The target was a bacterial thioredoxin-like fold domain-containing protein, possibly just one domain of it. Its site combined exposed strand residues, a helical surface with both hydrophobic and acidic side chains, and a charged loop.

Target sequence: MGIVKIFYKDSCPMCPMAKKLKESLIEKDVGVVDFNVETVEGLAEATFYHVKAVPTVLVEDEKENWLGEWRGNVPHIEEVLTLVNGV

The binder was a nanobody (VHH), with this starting sequence: QVQLVETGGGLVQPGGSLRLSCTASGFTFSDYKMNWVRQAPGKGLEWLSSISGSGDRALYADSVKGRFTISRDNAKNTLYLQMNSLQPDDTAVYFCAKVRRYPTSGNPWYWGQGTQVTVSS

Structure prediction before any mutation:
């Protein structure tokens, strides 16, 4: 099963939209992990994936292979579901 | 159940070396990047290094570049941190960590219990 990684920080005007996306994905039983880039966990993850803007949405398969991403913006849920479901 | 167990800490003199190990179980180790983090007494957590699941890509914080080397042995489900040229400000509890596959609120990583490294003459 694929996983959605969402990168954010507390003082981010566009990040409330990413939170709404997270809530909608969870309601559809999609695995989502969010990372506050101001924490040690979020900094480590963001550094590994070269995340330089928030919000960033990253989709990987179960082996951490890249499936798609949106950097500095929030996609529509249908775009994310297409990647998670492996179309 | 995911378990991460750090070993190899101890007391070492300045300029010395230690090799930390993190033994992993409860997940397919080679599928996940792994992280090392430390917490010095009275300080916040500091990310040190990450390594890809295959071991072919490693990243380091500036504070440890050139002194610390992350590696992994996927056949042994073990993550390593080779620490050289240790100084008193490297004194900390060292943790290994990995991402949670099944999300829980506010908790993106599984953590080990940590191993104490003390650098003191």
């Amino acid at each position: 099963m694929g996983i959605v990684k969402i990168f954010y920080k507390d003082s981010c005007p566009m990040c409330p939209m990413a939170k709404k996306l997270k809530e909608s994905l969870i309601e559809k039983d999609v695995g989502v992990v969010d990372f506050n880039v101001e924490t040690v966990e979020g900094l480590a993850e963001a550094t590994f994936y070269h995340v330089k803007a928030v919000p960033t949405v990253l989709v990987e398969d179960e082996k951490e292979n890249w499936l798609g991403e949106w950097r500095g913006n929030v996609p529509h849920i249908e775009e994310v579901l297409t990647l998670v479901n492996g179309v | 159940q995911v378990q991460l167990v750090e070993t190899g800490g101890g007391l070492v003199q300045p300029g010395g070396s230690l090799r930390l190990s993190c033994t992993a179980s409860g997940f397919t180790f080679s599928d996940y990047k792994m992280n090392w983090v430390r917490q010095a007494p009275g300080k916040g957590l500091e990310w040190l290094s990450s390594i890809s699941g295959s071991g072919d890509r490693a990243l380091y914080a500036d504070s440890v570049k050139g002194r610390f080397t992350i590696s992994r042995d996927n056949a042994k489900n073990t993550l390593y941190l080779q620490m050289n040229s240790l100084q008193p400000d490297d004194t900390a509890v060292y943790f290994c960590a990995k991402v949670r596959r099944y999300p829980t609120s506010g908790n993106p990583w599984y953590w080990g219990q940590g191993t104490q490294v003390t650098v003191s003459s």

Numbering is sequential along each chain and follows no antibody scheme. Structures and effects on binding were all computed, not measured. Each candidate was made from and compared with the reference, meaning the best design up to that point.

## Candidate 1: P108E

P108E, in CDR3, ranked far lower than the starting design. The proline had rested against target F35 and E41, whereas the variant could not be placed reliably on the target. Putting a carboxylate beside an aromatic ring and another acid was a plausible cause.

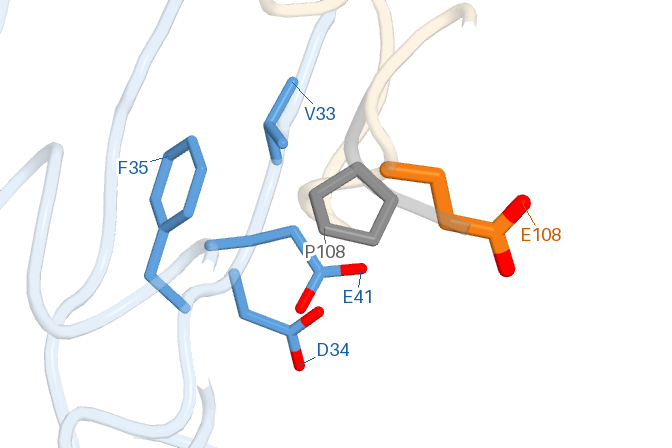
P108E overlaid on the earlier pose, with the old side chain gray, the new one orange, and target V33, D34, F35 and E41 blue. Here and below, any dashes link polar atoms that lie close in one sampled model; the discussion ignores those that don't recur across predictions.

## Candidate 2: N107S

With N107S, also in CDR3, the modelled interface improved greatly. The asparagine had no consistent partner, but serine formed a hydrogen bond to target E41. Its shorter side chain probably put a donor at a suitable distance from the carboxylate. This design became the reference.

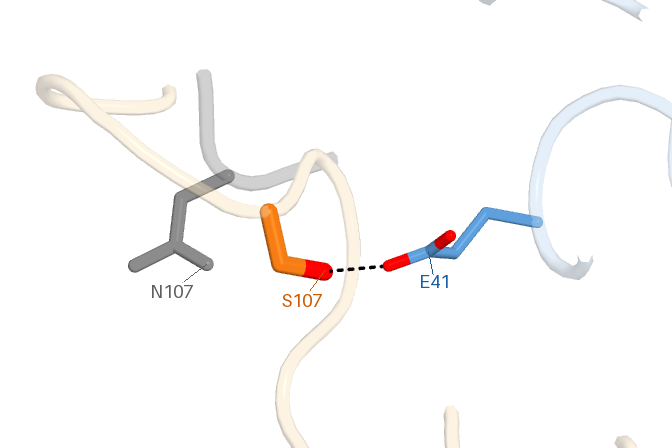
N107S with target E41.

## Candidate 3: S107D

S107D was predicted to impair binding severely. The hydrogen bond to target E41 gave way to two nearby negative charges, which likely repelled each other. Binder W111 also lost target V40, and contacts gained by binder V99 and R101 did not compensate.

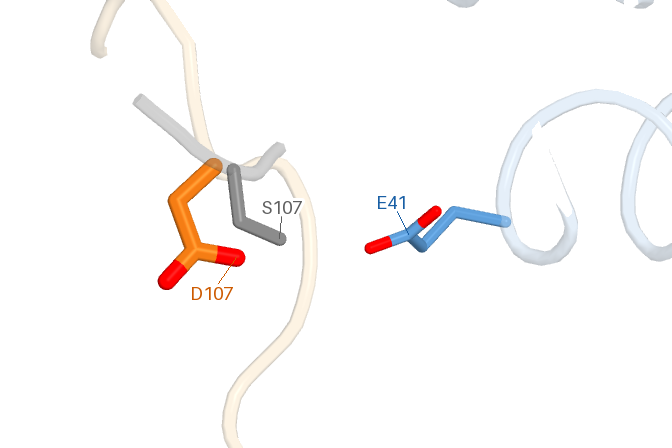
S107D beside target E41.

## Candidate 4: P108L

The predicted effect of P108L was strongly negative. Leucine still touched target F35 and E41, but packing elsewhere was rearranged, with losses at target V33, V40 and Y49 despite a new salt bridge to target E64. Since both acidic and hydrophobic replacements fared badly, proline may have mattered for shaping CDR3.

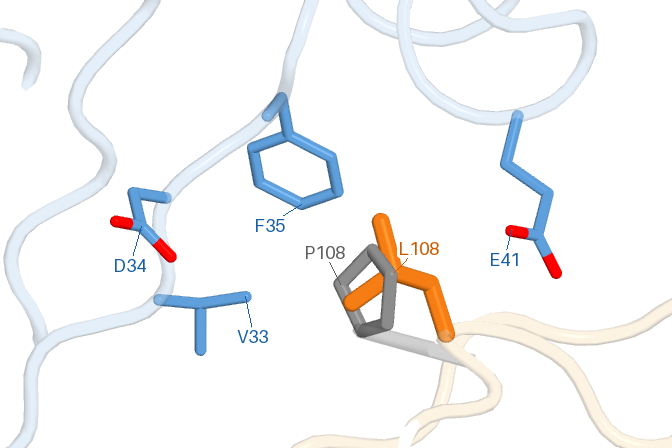
P108L with target V33, D34, F35 and E41.

## Candidate 5: G106P

G106P, in CDR3, ranked lower. Neither residue made a lasting target contact. Binder W109 gained a hydrogen bond to target E45 while binder V99 lost target V33, a trade that did not clearly explain the result.

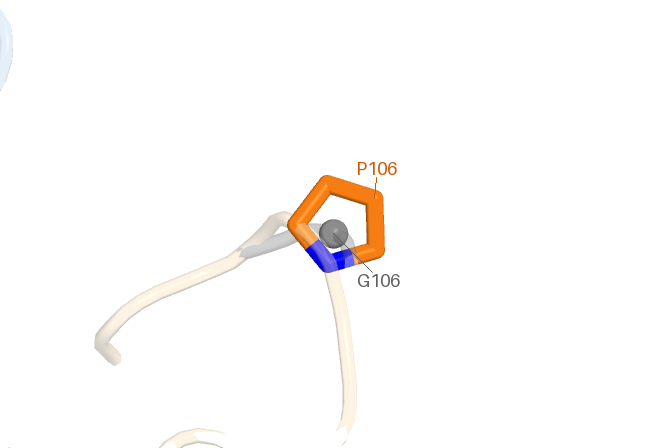
G106P, with no target residue near enough to draw.

## Candidate 6: D31Q

The CDR1 change D31Q was predicted to be damaging. Glutamine lay against target K63 as aspartate had, and binder R101 gained a hydrogen bond to the backbone of target E62. The short, charged aspartate may simply have suited the lysine better.

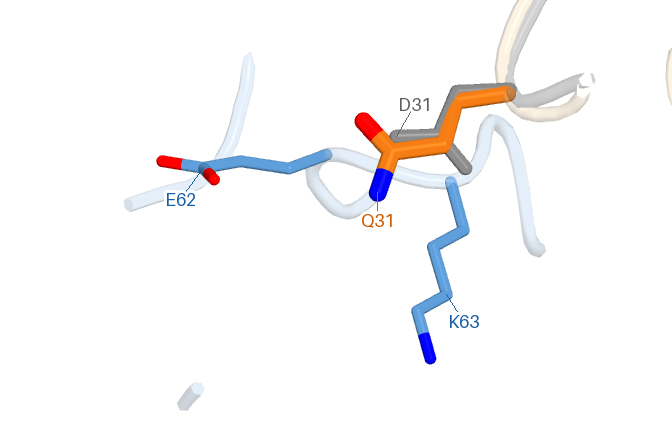
D31Q near target E62 and K63.

## Candidate 7: R100M

The modelled interface deteriorated with R100M in CDR3. Both side chains only grazed target V33, and binder V99 gained contact with target F35, so the contacts offered no clear reason.

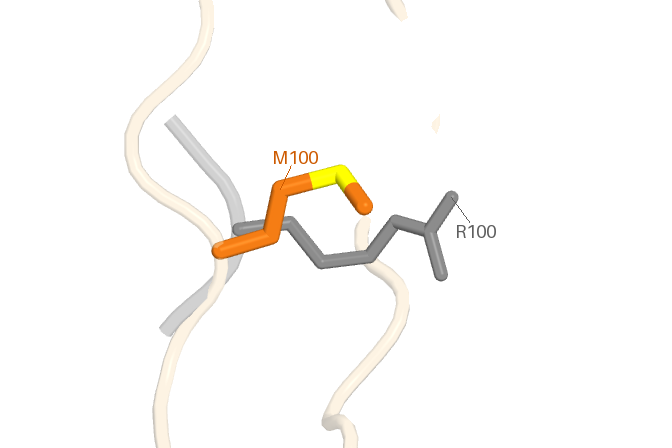
R100M, with no target residue within drawing range.

## Candidate 8: D31E

D31E ranked below the reference. It preserved both the negative charge and the contact with target K63. Glutamate and glutamine are each one methylene longer than aspartate, which suggested that length mattered at this CDR1 position.

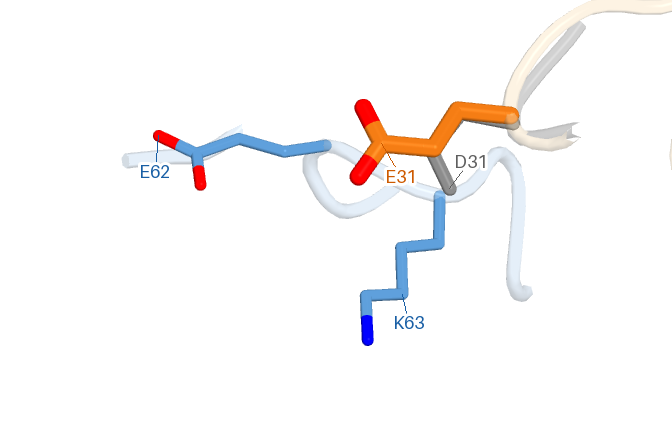
D31E alongside target E62 and K63.

## Candidate 9: R100F

R100F had a negative predicted effect. Like arginine, the ring only brushed target V33. Contacts appeared at target F35 and E62, but binder framework residues V37 and W111 lost target V40. With two hydrophobic replacements ranking lower, arginine perhaps supported the loop indirectly.

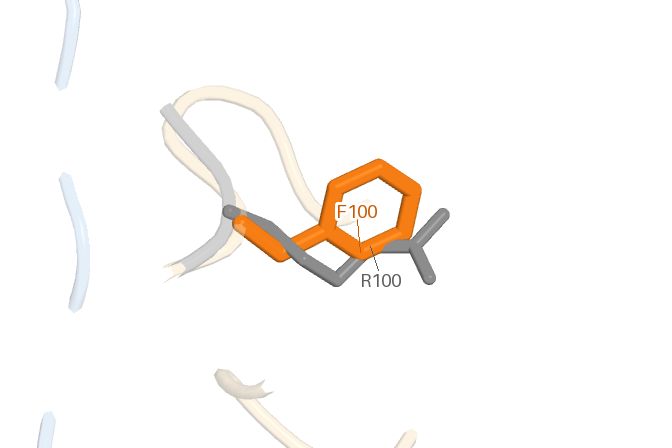
R100F, with no target residue close enough to show.

## Candidate 10: V99A

V99A, in CDR3, was predicted to improve binding. Valine had leaned on target V33, whereas alanine met target F35. Binder R101 gained hydrogen bonds to the backbones of target V32 and E62, and binder D31 formed a salt bridge with target K63, although binder V37 and P103 lost some packing.

The smaller side chain may have let CDR3 settle against the target strand, where backbone groups could pair. V99A joined N107S in the reference.

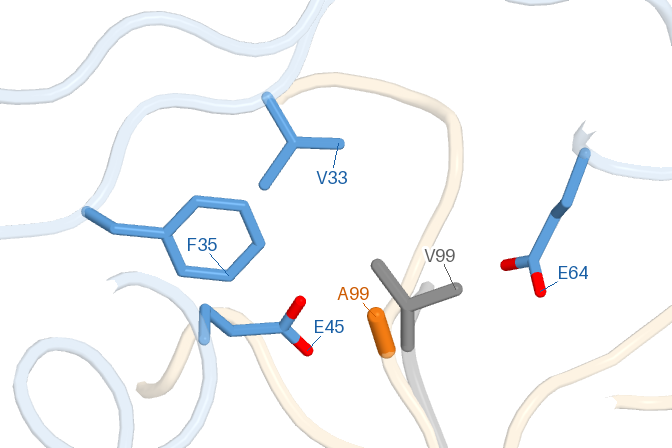
V99A among target V33, F35, E45 and E64.

## Candidate 11: R101Y

With R101Y in CDR3, the modelled interface deteriorated sharply. Arginine had touched target I3 and E62 and bonded to the backbones of target V32 and E62. Tyrosine packed against target I3, K5 and V33 and hydrogen-bonded to target K5 and E64, but lost both earlier backbone bonds.

Binder D31 also lost its salt bridge, and binder A99 its packing. A rigid, neutral ring was apparently a poor substitute for a flexible cation beside this acidic loop.

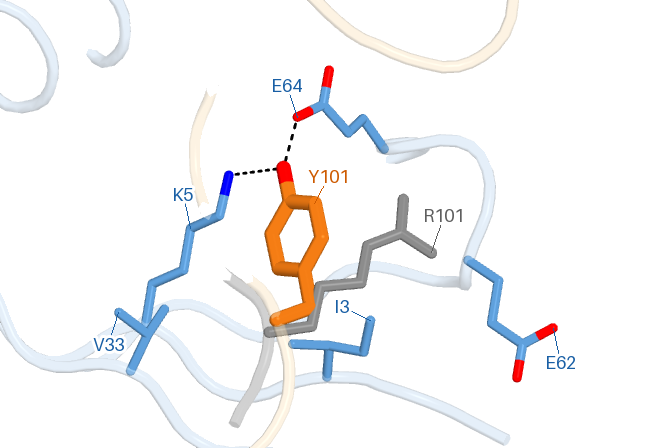
R101Y with target I3, K5, V33, E62 and E64.

## Candidate 12: Y102L

Y102L, at the next CDR3 position, ranked lower. Tyrosine had lain against target G31, while leucine only skimmed target V32 and V33. The backbone bond from binder R101 to target V32 disappeared, along with binder A99's packing and binder D31's salt bridge. A flat ring may have covered the backbone exposed at glycine better than a branched chain could.

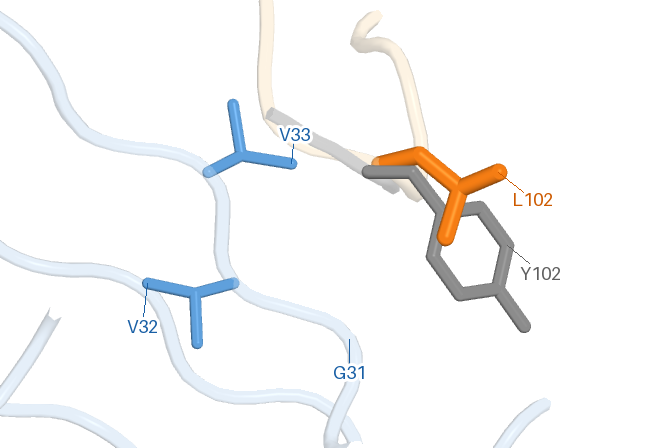
Y102L near target G31, V32 and V33.

## Candidate 13: R57G

In CDR2, R57G was predicted to impair binding. Arginine had packed against target F48 and hydrogen-bonded to both its backbone and target H50. Glycine kept none of this, which probably explained the drop. Contacts with target E62 and K63 were lost elsewhere too.

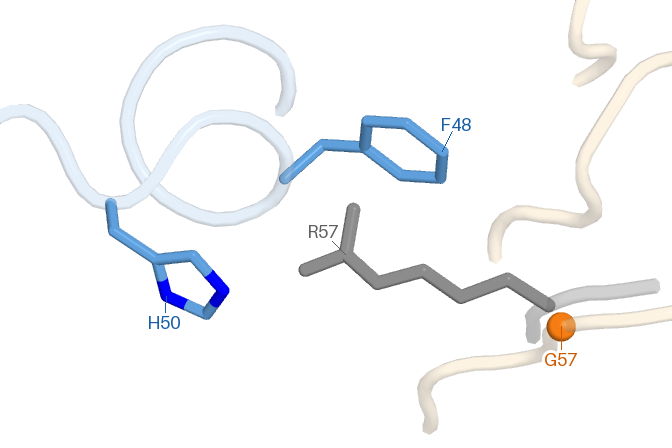
R57G with target F48 and H50.

## Candidate 14: S107K

S107K ranked far below the reference. Serine's hydrogen bond to target E41 vanished, and lysine found no stable partner despite its complementary charge. Binder A99 lost target F35, and binder R101 its backbone bond to target V32. The position seemed to require a small, precisely placed donor.

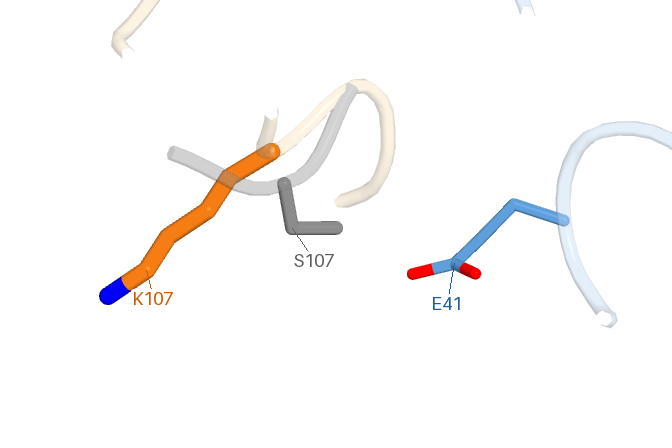
S107K and target E41.

## Candidate 15: G106P

G106P, now on the reference carrying V99A, again had a negative predicted effect. Neither residue engaged the target consistently, and no other contacts changed. Proline may have restricted a backbone conformation that glycine allowed, next to binder S107.

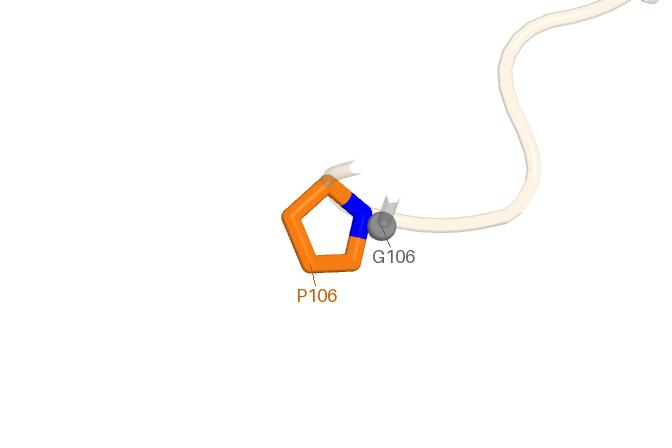
G106P, with no target residue lying close enough to include.

## Candidate 16: R57W

R57W was predicted to be highly damaging. Tryptophan retained the packing against target F48 but neither of arginine's hydrogen bonds. Binder Y32 gained contact with target E64, while binder D31, A99 and R101 each lost an interaction. Together with R57G, this suggested that arginine's reach and donor groups mattered more than bulk.

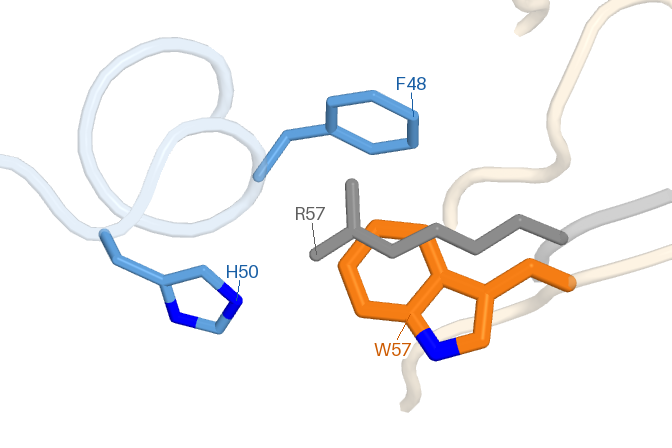
R57W beside target F48 and H50.

## Candidate 17: Y32H

Y32H, in CDR1, ranked higher. Histidine, like tyrosine, made only glancing contact with target E64. However, binder R101 gained a salt bridge to that glutamate, and binder V37 regained target V40. The benefit was probably indirect, with the smaller ring perhaps leaving room for the arginine. The change was carried into the reference.

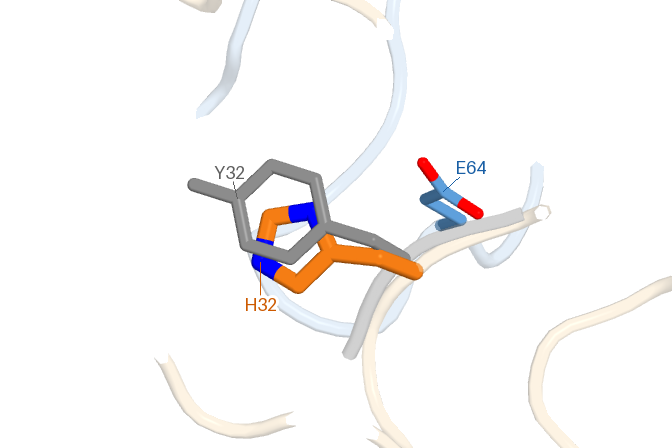
Y32H with target E64.

## Candidate 18: R101Y

Repeated in the presence of Y32H, R101Y was predicted to impair binding greatly. Tyrosine contacted target I3, K5 and V33 and hydrogen-bonded to target E64. The salt bridge to that residue was gone, as were the bonds to the target's V32 and E62 backbones and binder A99's packing. This reinforced the case for a flexible, positive side chain.

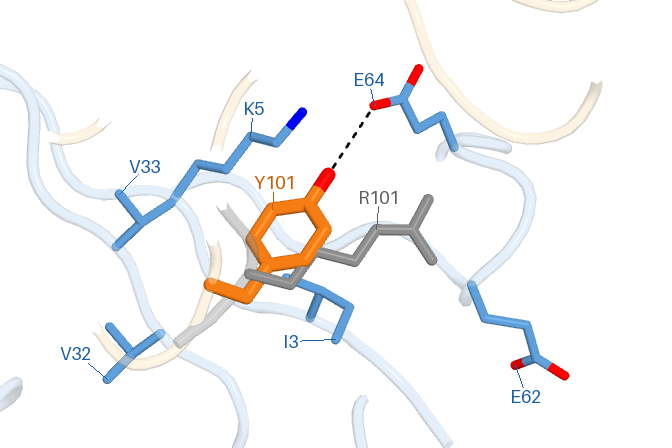
R101Y among target I3, K5, V32, V33, E62 and E64.

## Candidate 19: L59Y

The CDR2 change L59Y ranked far lower. Leucine had sat against target T47 and F48. Tyrosine kept the latter and reached target H50 with a hydrogen bond, but left T47. Target F48 exchanged binder S50 for binder S52, and binder D31's salt bridge and V37's packing were lost. The larger ring may have disturbed how the whole nanobody sat.

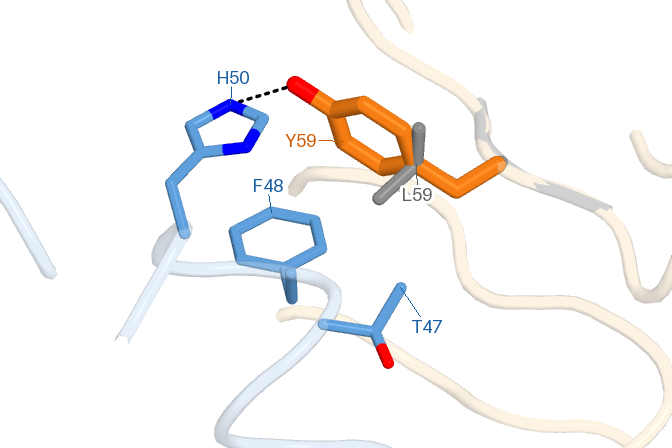
L59Y with target T47, F48 and H50.

## The final design and the target's preferences

The best design was candidate 17, Y32H/V99A/N107S. It ranked far higher than the start, and its interface was predicted with confidence.

Final sequence: QVQLVETGGGLVQPGGSLRLSCTASGFTFSDHKMNWVRQAPGKGLEWLSSISGSGDRALYADSVKGRFTISRDNAKNTLYLQMNSLQPDDTAVYFCAKARRYPTSGSPWYWGQGTQVTVSS

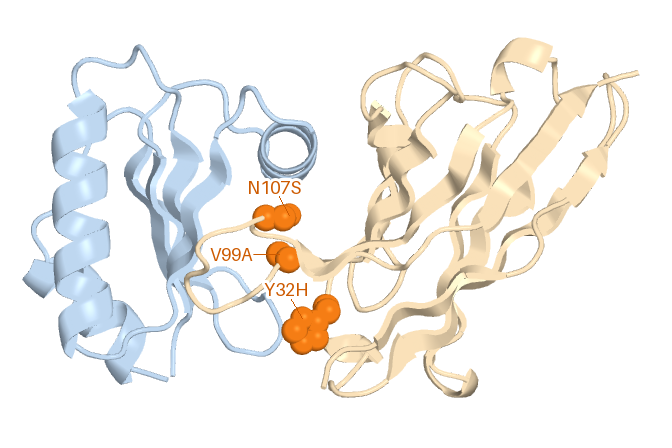
The final complex, with the target pale blue, the binder pale orange, and the Y32H/V99A/N107S side chains as orange spheres.

On the target's helical surface, the predictions favored hydrophobic cover supported by well-placed polar groups. Binder V37, L45 and W111 covered target V40, and binder W47 met target A44 and T47. Binder K33 and W109 made polar contacts with target E45. None of those positions was varied. Among those tested, the binder did best with a small hydroxyl at 107 for target E41, proline at 108 against target F35, and leucine at 59 plus arginine at 57 around target F48.

Along the target's strands and charged loop, the preferred binder had a small residue at 99, arginine at 101 for target E62 and E64, tyrosine at 102, and a short acid at 31 for target K63. Binder H32, R100 and G106 were favored despite little direct contact.

The predictions argued against acids near target E41, a long lysine at binder 107, proline at binder 106, and aromatic replacements at binder 57, 59, 100 or 101, even where the ring made new contacts.